Designing a Minibinder against a DUF3168 Domain-Containing Protein

The surface covered here belongs to a DUF3168 domain-containing protein from Bacillota. It combines one face of a helix, the strands beside it and the loops at either end. The middle is mostly greasy, and the loops offer polar groups. The binder is a minibinder of 63 residues, folded as three helices. Every structure and outcome below is computed, not measured, so whether any design really binds is unknown.

Target sequence: MTLIEQIAYYLHENNIGIFDPTGVTGNIFLATVPDKPDQCIAIFPAGGTQSNGKLAYDNPNIQIWIRGSNNPITGMVKAQDIYDLLHGFYQSRFYPDGNYILDCLGQQSAPISIGKDSQGRFEFSLNFKIEHQNINRRNS

Starting binder sequence: SRIYLEAAEKDYEDLTAEEIRAAIEQFEYLIEYYEAKDGEGESVKNNVKFLEENIAEFKKRLA

The two are predicted to dock like this:
């Protein structure tokens, strides 16, 4: 299970959105931003320069995209809820038997506006730096 | 505030004057908060610009 998938389950368990691992339903997506539903969340692996596997500890950056509504408050509140849930996540796991997270730190103290899309939906981003142990890339 | 959080669930067209005033107050607070922390420069400026633009649109709605 990838780190971004573990985070998607954690957002789901904390009532941020609905993650369907098949990608058919719900409003939390991995590495893609679909045209529907209007309000959705997408989790991207950002910054892939540490892929050589030389250490058991990784420092990946992730980006979370939030699409709200034509109301700028909608996405701001959703993005703030995600920030509050993830920022300062410390010495725990997002998912049972998943990666051990040493620290998860938001790179800004507020959502970054990406602007409106062609349908007038406000979009935002969050960036996190995560330090974790990589437990299962090669073995189970 | 609760009024601000409840406003987040509405379409823009359905916002009341009370909800818009609460949004203006929250956005003004965030501007002050980020300007006080202006160690980051460019990202703070972009967030403040977004907040100011939306405050202006909210105020047009109240006029």
């Amino acid at each position: 299970m990838t780190l971004i998938e573990q985070i998607a389950y954690y957002l789901h368990e904390n009532n941020i959105g609905i993650f369907d691992p098949t990608g058919v339903t719900g409003n939390i997506f991995l590495a893609t931003v679909p045209d529907k539903p209007d309000q959705c969340i997408a989790i991207f692996p950002a910054g892939g320069t540490q892929s050589n596997g030389k250490l058991a500890y990784d420092n990946p950056n992730i980006q979370i995209w939030i699409r709200g509504s034509n109301n700028p408050i909608t996405g701001m509140v959703k993005a703030q809820d995600i920030y509050d849930l993830l920022h300062g996540f410390y010495q725990s796991r997002f998912y049972p038997d998943g990666n051990y997270i040493l620290d998860c730190l938001g790179q800004q103290s507020a959502p970054i506006s990406i602007g409106k899309d062609s349908q007038g939906r406000f979009e935002f981003s969050l960036n996190f730096k995560i330090e974790h142990q990589n437990i299962n890339r090669r073995n189970s | 505030s609760r009024i601000y959080l409840e406003a987040a669930e509405k379409d823009y067209e359905d916002l009341t004057a009370e909800e818009i005033r609460a949004a203006i107050e929250q956005f003004e607070y965030l501007i002050e908060y980020y300007e006080a922390k202006d160690g980051e420069g460019e990202s703070v400026k972009n967030n403040v610009k977004f907040l100011e633009e939306n405050i202006a649109e909210f105020k047009k709605r109240l006029a």

On the target, Pro72, Ile73, Thr74, Met76 and Val77 lie on the helix, with Asn70 and Asn71 in the loop before it. Ser113, Phe122 and Phe124 come from strands, and Ala110 from another loop. In the starting model, binder helix 1 covers Ile73 and Val77, while helix 3 sets Phe50 among Met76, Ser113, Phe122 and Phe124. Each design below changes the working design, which is the best so far. Try to guess each answer before reading it.

1. What does a much larger side chain do in helix 1? The replacement is Ala8Trp. Ala8 sits against the target's Ile73 and Val77, and its backbone hydrogen-bonds to Thr74. Prediction: the design is far inferior by the score, and the working design stays. Trp8 keeps all those contacts and adds packing on Thr74, but binder Phe58 loses Ile73. Tryptophan's bulk probably crowds a place that suits a small residue.

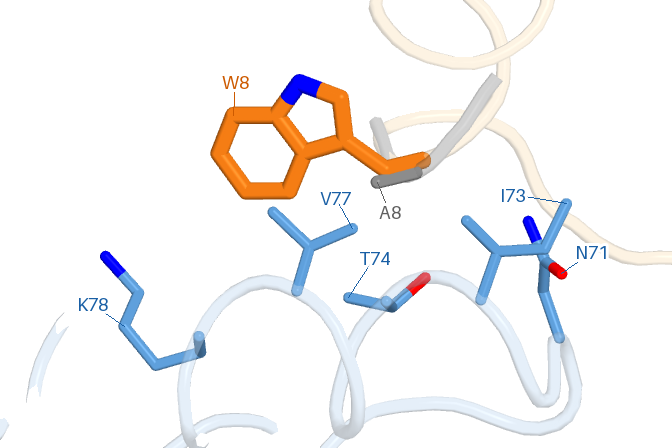
Close-up of Ala8Trp, with the old side chain gray, the new one orange and target residues Ile73, Thr74 and Val77 among those in blue. Each close-up shows one of several predicted models, with close polar atoms joined by dashes; the discussion ignores those that don't recur across predictions.

2. How do three changes at the helix 1 end of the interface combine? The replacements are Tyr4Met + Glu13Ala + Leu15Ile. Tyr4 lies on Ile73 and Val77, Glu13 hydrogen-bonds to Asn70, and Leu15 only grazes Asn71 and Ile73. Prediction: this design comes out behind, and is not kept. Met4 retains Ile73 but not Val77, Ala13 touches nothing, and Ile15 matches Leu15. Elsewhere, Leu5 loses Val77 and Phe50 loses Met76, while Tyr12 gains Pro72 and Lys37 a hydrogen bond to Ser109. One likely factor is that alanine's side chain cannot hydrogen-bond, but the three changes cannot be separated.

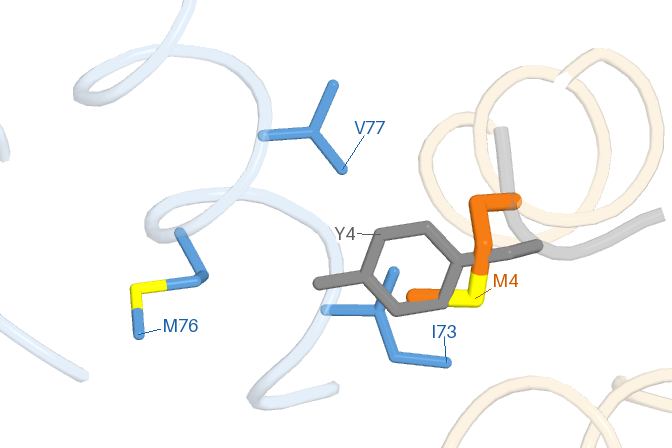
Close-up of Tyr4Met with target residues Ile73, Met76 and Val77.

3. Does the last residue of the binder matter? The replacement is Ala63Gln, in a loop where Ala63 has no steady contact with the target. Prediction: harmless, with a score about level with the working design, which stays unchanged. Gln63 also touches nothing steadily, so a polar side chain here probably just faces water.

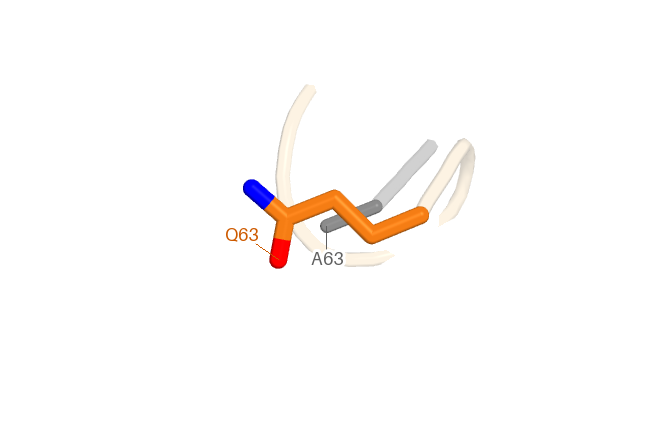
Close-up of Ala63Gln, where no target residue is close enough to be drawn.

4. Can helix 3 take two prolines in a row? The replacements are Lys10Met + Phe50Pro + Leu51Pro. The backbone of Lys10 hydrogen-bonds to Asn71, Phe50 fills the space among Met76, Ser113, Phe122 and Phe124, and Leu51 lightly meets Met76. Prediction: the design is expected to bind far more weakly, and is dropped. The model cannot place it reliably, so there are no new contacts to read. Proline disrupts helices, so the pair in helix 3 is a likely cause, though Lys10Met is not cleared.

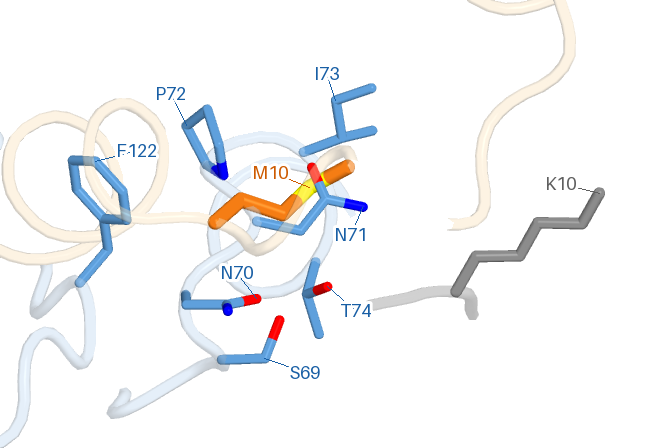
Close-up of Lys10Met, laid onto the earlier design's pose, with target residues including Asn70, Asn71 and Ile73.

5. What if a small greasy residue becomes a small polar one? The replacement is Ala23Ser, in helix 2, where Ala23 rests on Ile73. Prediction: harmless, about level by the score, so the working design keeps Ala23. Ser23 meets Ile73 only lightly, while Lys37 now packs against Ser109 and the side chain of Asn46 hydrogen-bonds to the backbone of Ser113. The two residues are close in size, which may be why little changes.

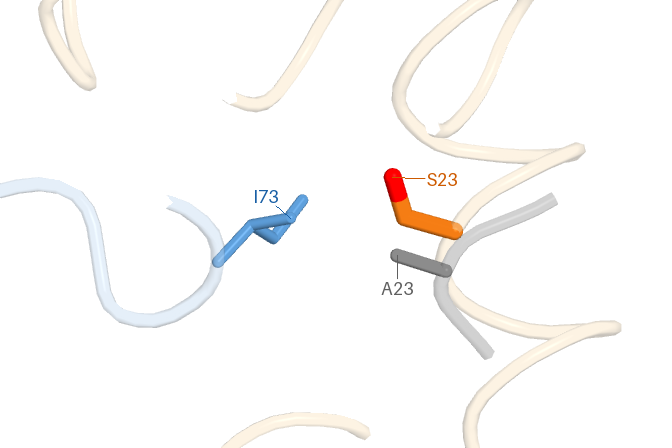
Close-up of Ala23Ser with target residue Ile73.

6. What happens when three residues with only slight contacts change together? The replacements are Leu15Phe + Leu30Pro + Tyr33Phe. Leu15 skims Asn71 and Ile73, Leu30 meets Met76 lightly, and Tyr33 does the same with Ser109. Prediction: harmful, by a large margin, and nothing is carried forward. The model gives no trustworthy placement. Leu30Pro puts a helix-disrupting residue into helix 2 and is the likeliest problem, but no design tests it alone.

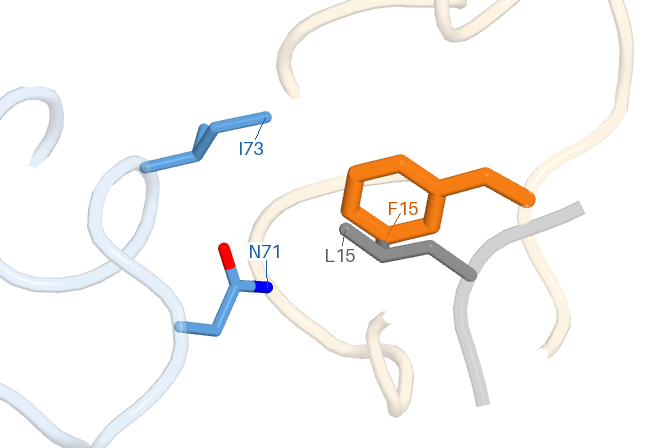
Close-up of Leu15Phe with target residues Asn71 and Ile73.

7. Does the loop after helix 1 need its aromatic ring? The replacement is Tyr12Val. Tyr12 lies against Asn70 and Asn71, and its backbone hydrogen-bonds to Asn70. Prediction: harmless, with no real difference in score, and the working design keeps Tyr12. Val12 shows the same contacts. The hydrogen bond comes from the backbone, which probably explains why the side chain can change.

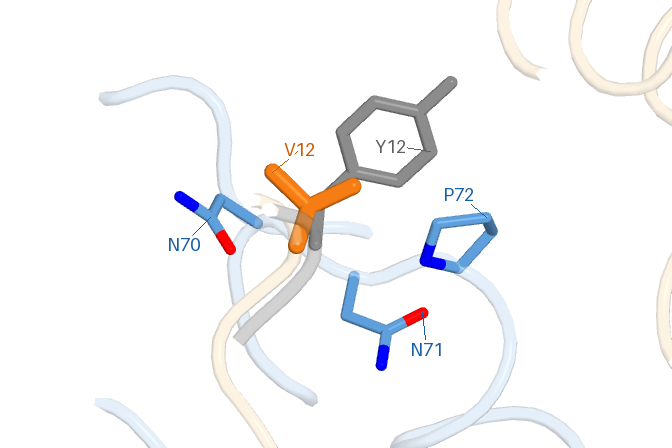
Close-up of Tyr12Val with target residues Asn70, Asn71 and Pro72.

8. How much side chain is needed near the end of helix 3? The replacement is Phe58Val. Phe58 covers Pro72 and Ile73. Prediction: the design falls far behind, and the working design stands. Val58 still reaches Pro72 but not Ile73. Leu15 now packs on Ile73, Phe27 on Pro72, and Tyr33 hydrogen-bonds to Ser109, yet Tyr12 and Glu13 lose their hydrogen bonds to Asn70 and Phe50 loses Met76. Valine is probably too small to cover what phenylalanine covers.

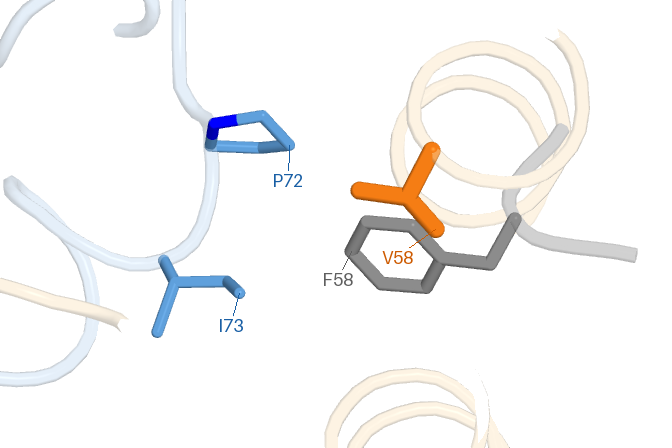
Close-up of Phe58Val with target residues Pro72 and Ile73.

9. Can leucine stand in for phenylalanine in the middle of helix 3? The replacement is Phe50Leu, at the residue that touches Met76, Ser113, Phe122 and Phe124. Prediction: inferior by the score, so Phe50 stays. Leu50 keeps Ser113 and turns to Ile114 and Gly115, leaving Met76 and both target phenylalanines, while Asn47 gains Ile112. Leucine is greasy but smaller and has no ring, which likely suits this aromatic patch less well.

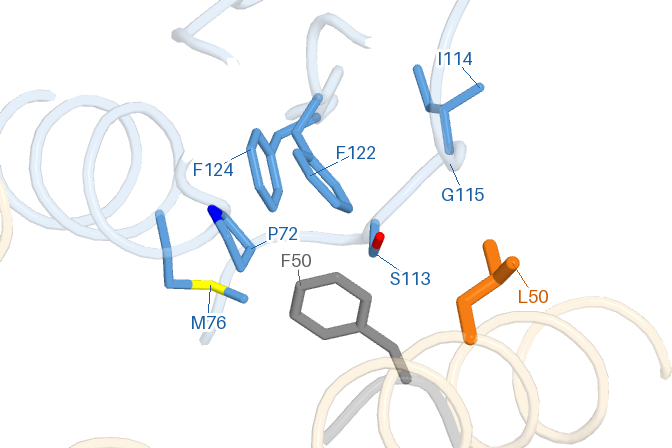
Close-up of Phe50Leu with target residues including Met76, Ser113, Phe122 and Phe124.

10. What if the same position carries a positive charge? The replacements are Glu13Gln + Phe50Arg + Asn54Gly. Glu13 hydrogen-bonds to Asn70, Phe50 has the contacts just described, and Asn54 rests on Pro72. Prediction: much weaker binding, and none of the three is kept. The side chain of Arg50 hydrogen-bonds to the backbone of Ser113 and Ile114 and packs near Gly115, but it leaves Met76, Phe122 and Phe124. Gln13 only brushes Asn70, Gly54 touches nothing, and Asn47 gains Ile112. A charge is probably a poor substitute for a ring beside greasy residues, though the three changes share the result.

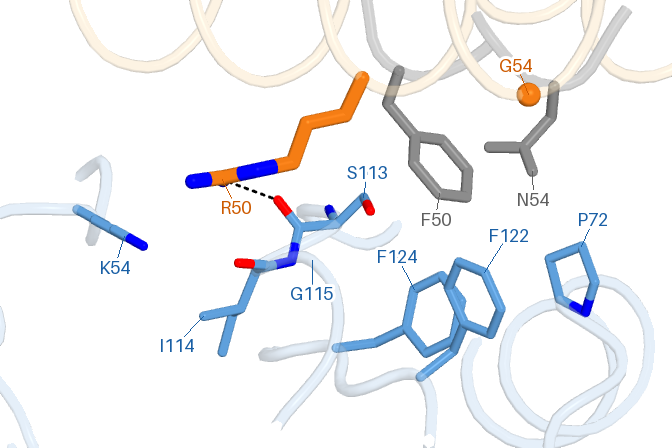
Close-up of Phe50Arg and Asn54Gly with target residues including Pro72, Ser113, Phe122 and Phe124.

11. How does the interface respond to changes of charge at three places? The replacements are Lys10Gln + Glu13Gln + Ala23Asp. The backbone of Lys10 hydrogen-bonds to Asn71, Glu13 hydrogen-bonds to Asn70, and Ala23 sits on Ile73. Prediction: harmful, and heavily so; the working design is untouched. The model finds no dependable placement. Asp23 would bring a negative charge to greasy Ile73, a plausible cause that the combination cannot confirm.

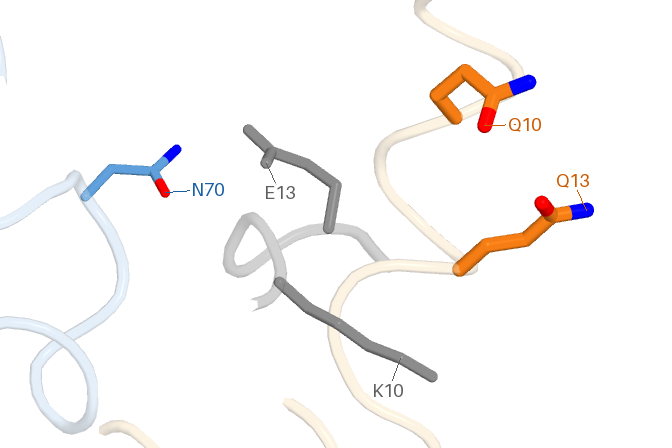
Close-up of Lys10Gln and Glu13Gln, laid onto the earlier design's pose, with target residue Asn70.

12. Can a lysine find a partner on the target's helix? The replacements are Leu5Lys + Glu13Asp + Phe58Leu. Leu5 lies on Val77, Glu13 hydrogen-bonds to Asn70, and Phe58 covers Pro72 and Ile73. Prediction: the design is expected to bind more weakly, and is set aside. Lys5 keeps Val77 and forms a salt bridge with Asp81, but Asp13 and Leu58 have no steady contact. Tyr12 trades its Asn70 contacts for Pro72, and Ala23 loses Ile73. The new pair of opposite charges apparently does not make up for the other losses.

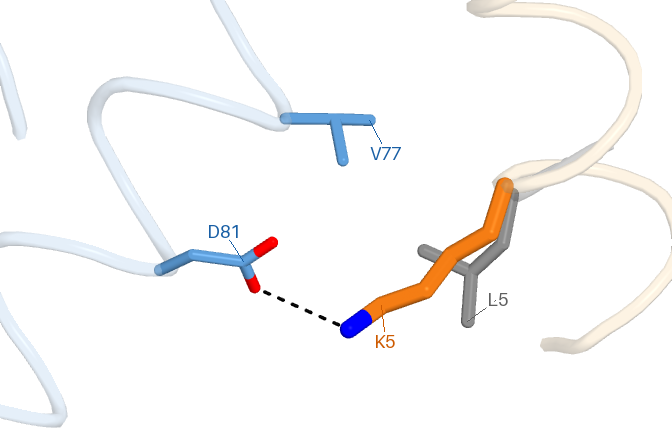
Close-up of Leu5Lys with target residues Val77 and Asp81.

13. And with two lysines in that region? The replacements are Leu5Lys + Leu15Lys + Tyr33Thr. Leu5 rests on Val77, while Leu15 and Tyr33 have only slight contacts, with Asn71 and Ile73 and with Ser109. Prediction: far inferior by the score, so all three original residues remain. No placement is reliable enough to interpret. Two charges replacing greasy side chains may be to blame, but the share of each change is unknown.

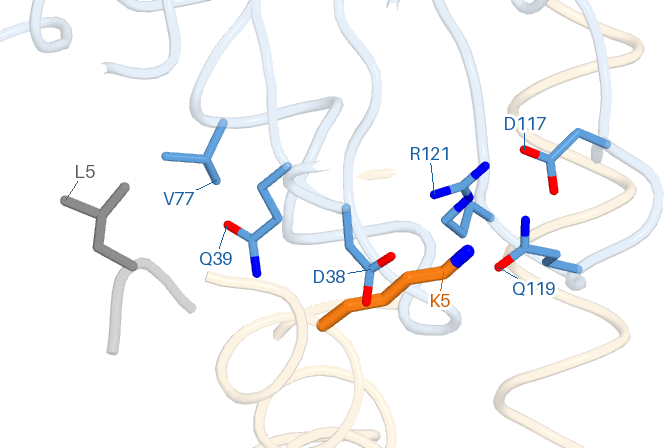
Close-up of Leu5Lys, laid onto the earlier design's pose, with target residues including Val77, Asp117 and Arg121.

14. What do three changes at the margins do? The replacements are Asp11Glu + Val44Thr + Ala63Gln. Asp11 grazes Asn70 and Asn71; Val44 and Ala63 have no steady contact. Prediction: helpful. The design comes out ahead and becomes the working design, carrying all three changes. Glu11 also brushes Ser69, Thr44 lightly meets Ser109, and Gln63 stays free. Nearby, Lys37 packs on Ser109, Ser43 on Ile112, and the side chain of Asn46 hydrogen-bonds to the backbone of Ser113. Ala63Gln alone made no difference, so the gain probably lies with the other two, which remain unseparated.

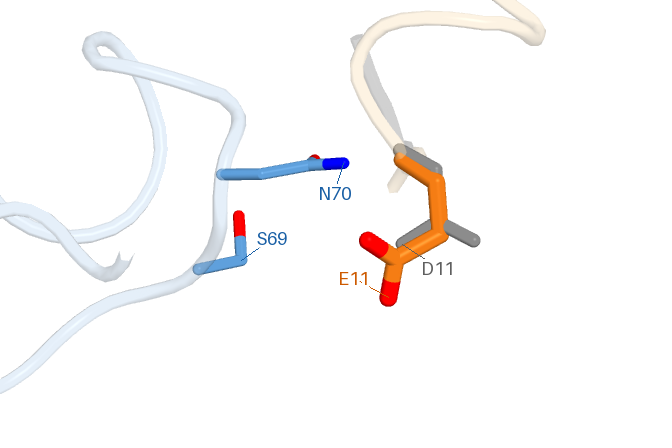
Close-up of Asp11Glu with target residues Ser69 and Asn70.

15. Can the tyrosines be rearranged? The replacements are Ala7Tyr + Tyr12Leu + Tyr34Val. The backbones of Ala7 and Tyr12 hydrogen-bond to Asn71 and Asn70, Tyr12 also lies on both asparagines, and Tyr34 rests on Ala110. Prediction: harmful by a wide margin, and the working design is retained. Tyr7 keeps its hydrogen bond and adds Ile73, Leu12 keeps everything, and Val34 only skims Ala110. Phe27 gains Ile73 and Asp38 hydrogen-bonds to Ser109, while Ala23 loses Ile73, Ser43 loses Ile112 and Leu51 loses Met76. These contacts do not explain so large a drop.

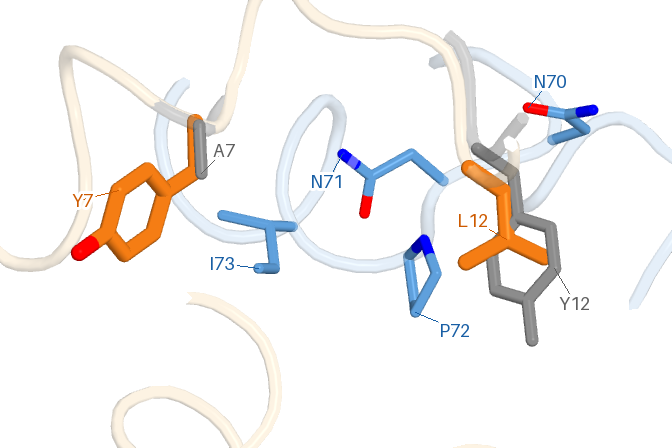
Close-up of Tyr12Leu and Ala7Tyr with target residues Asn70, Asn71, Pro72 and Ile73.

16. Is a polar or a greasy residue better one turn before Phe50? The replacement is Asn47Leu. The side chain of Asn47 hydrogen-bonds to the backbone of Pro111 and Ser113. Prediction: superior by the score, and Leu47 joins the working design. It gives up those hydrogen bonds and packs on Met76, Ala110, Pro111 and Phe124. Tyr12 gains Pro72 and Tyr34 gains Ser109; Phe27 shifts from Met76 to Ile73, Ser43 loses Ile112 and Leu51 loses Met76. A greasy side chain probably suits these mostly greasy neighbours better.

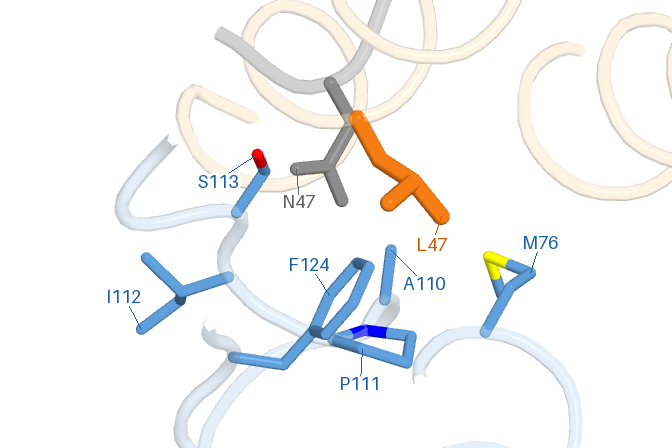
Close-up of Asn47Leu with target residues including Met76, Ala110, Pro111 and Phe124.

17. Can the greasy centre take more polar side chains? The replacements are Phe27Tyr + Phe50Asn + Asn54His. Phe27 rests on Ile73, Phe50 now reaches Pro72 as well as Met76, Ser113, Phe122 and Phe124, and Asn54 lies on Pro72 and Phe122. Prediction: far weaker binding, and the working design is unchanged. The model offers no reliable placement. Asn50 would be small and polar among greasy residues, a likely cause, but the other two changes may contribute.

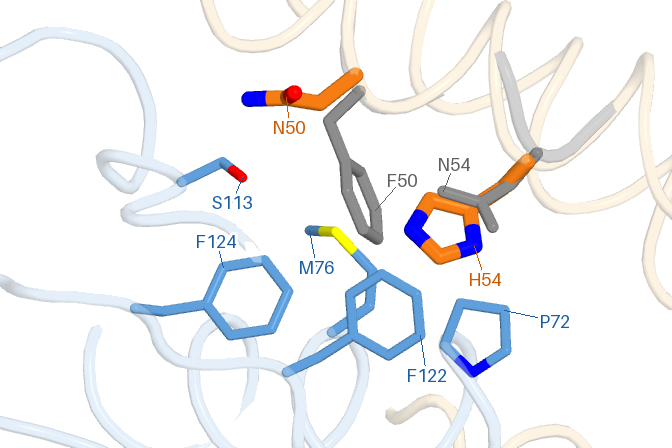
Close-up of Phe50Asn and Asn54His, laid onto the earlier design's pose, with target residues Pro72, Met76, Ser113, Phe122 and Phe124.

The best design overall is therefore the one with Asp11Glu + Val44Thr + Ala63Gln + Asn47Leu, predicted to be far superior to the starting design.

Final binder sequence: SRIYLEAAEKEYEDLTAEEIRAAIEQFEYLIEYYEAKDGEGESTKNLVKFLEENIAEFKKRLQ

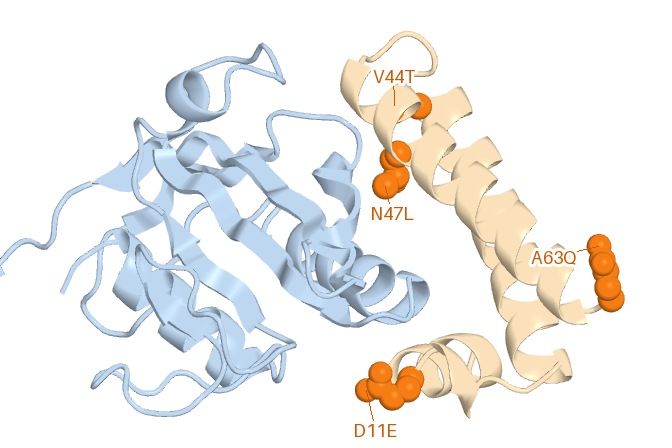
The whole final complex, with the target pale blue, the binder pale orange and the side chains that differ from the start as orange spheres.

What does this target want from a binder? The predictions favor a greasy core in helix 3. Phe50 should stay a large aromatic: leucine alone is worse, and arginine, asparagine and proline all appear in designs that fail badly. Phe58 also needs its size, since valine alone is far worse. Leucine at position 47 helps beside Met76, Ala110, Pro111 and Phe124.

In helix 1, position 8 should stay small against Ile73 and Val77. Tyr4 and Leu5 are best left alone, although their replacements were only tested in company. Position 23 accepts alanine or serine; aspartate appears only in a failed combination.

Around the greasy core, polar side chains can serve the target's Asn70, Ser109 and Ser113. Glu13 is worth keeping for Asn70, with some doubt, because every change there came with others. Glu11 and Thr44 are promising as a pair. Tyr12 can become valine, and position 63 appears free.

The predictions advise against prolines within helices 2 and 3, charges facing the greasy centre, and extra bulk at position 8. They also suggest that a new salt bridge or hydrogen bond does not by itself repay the loss of greasy contact.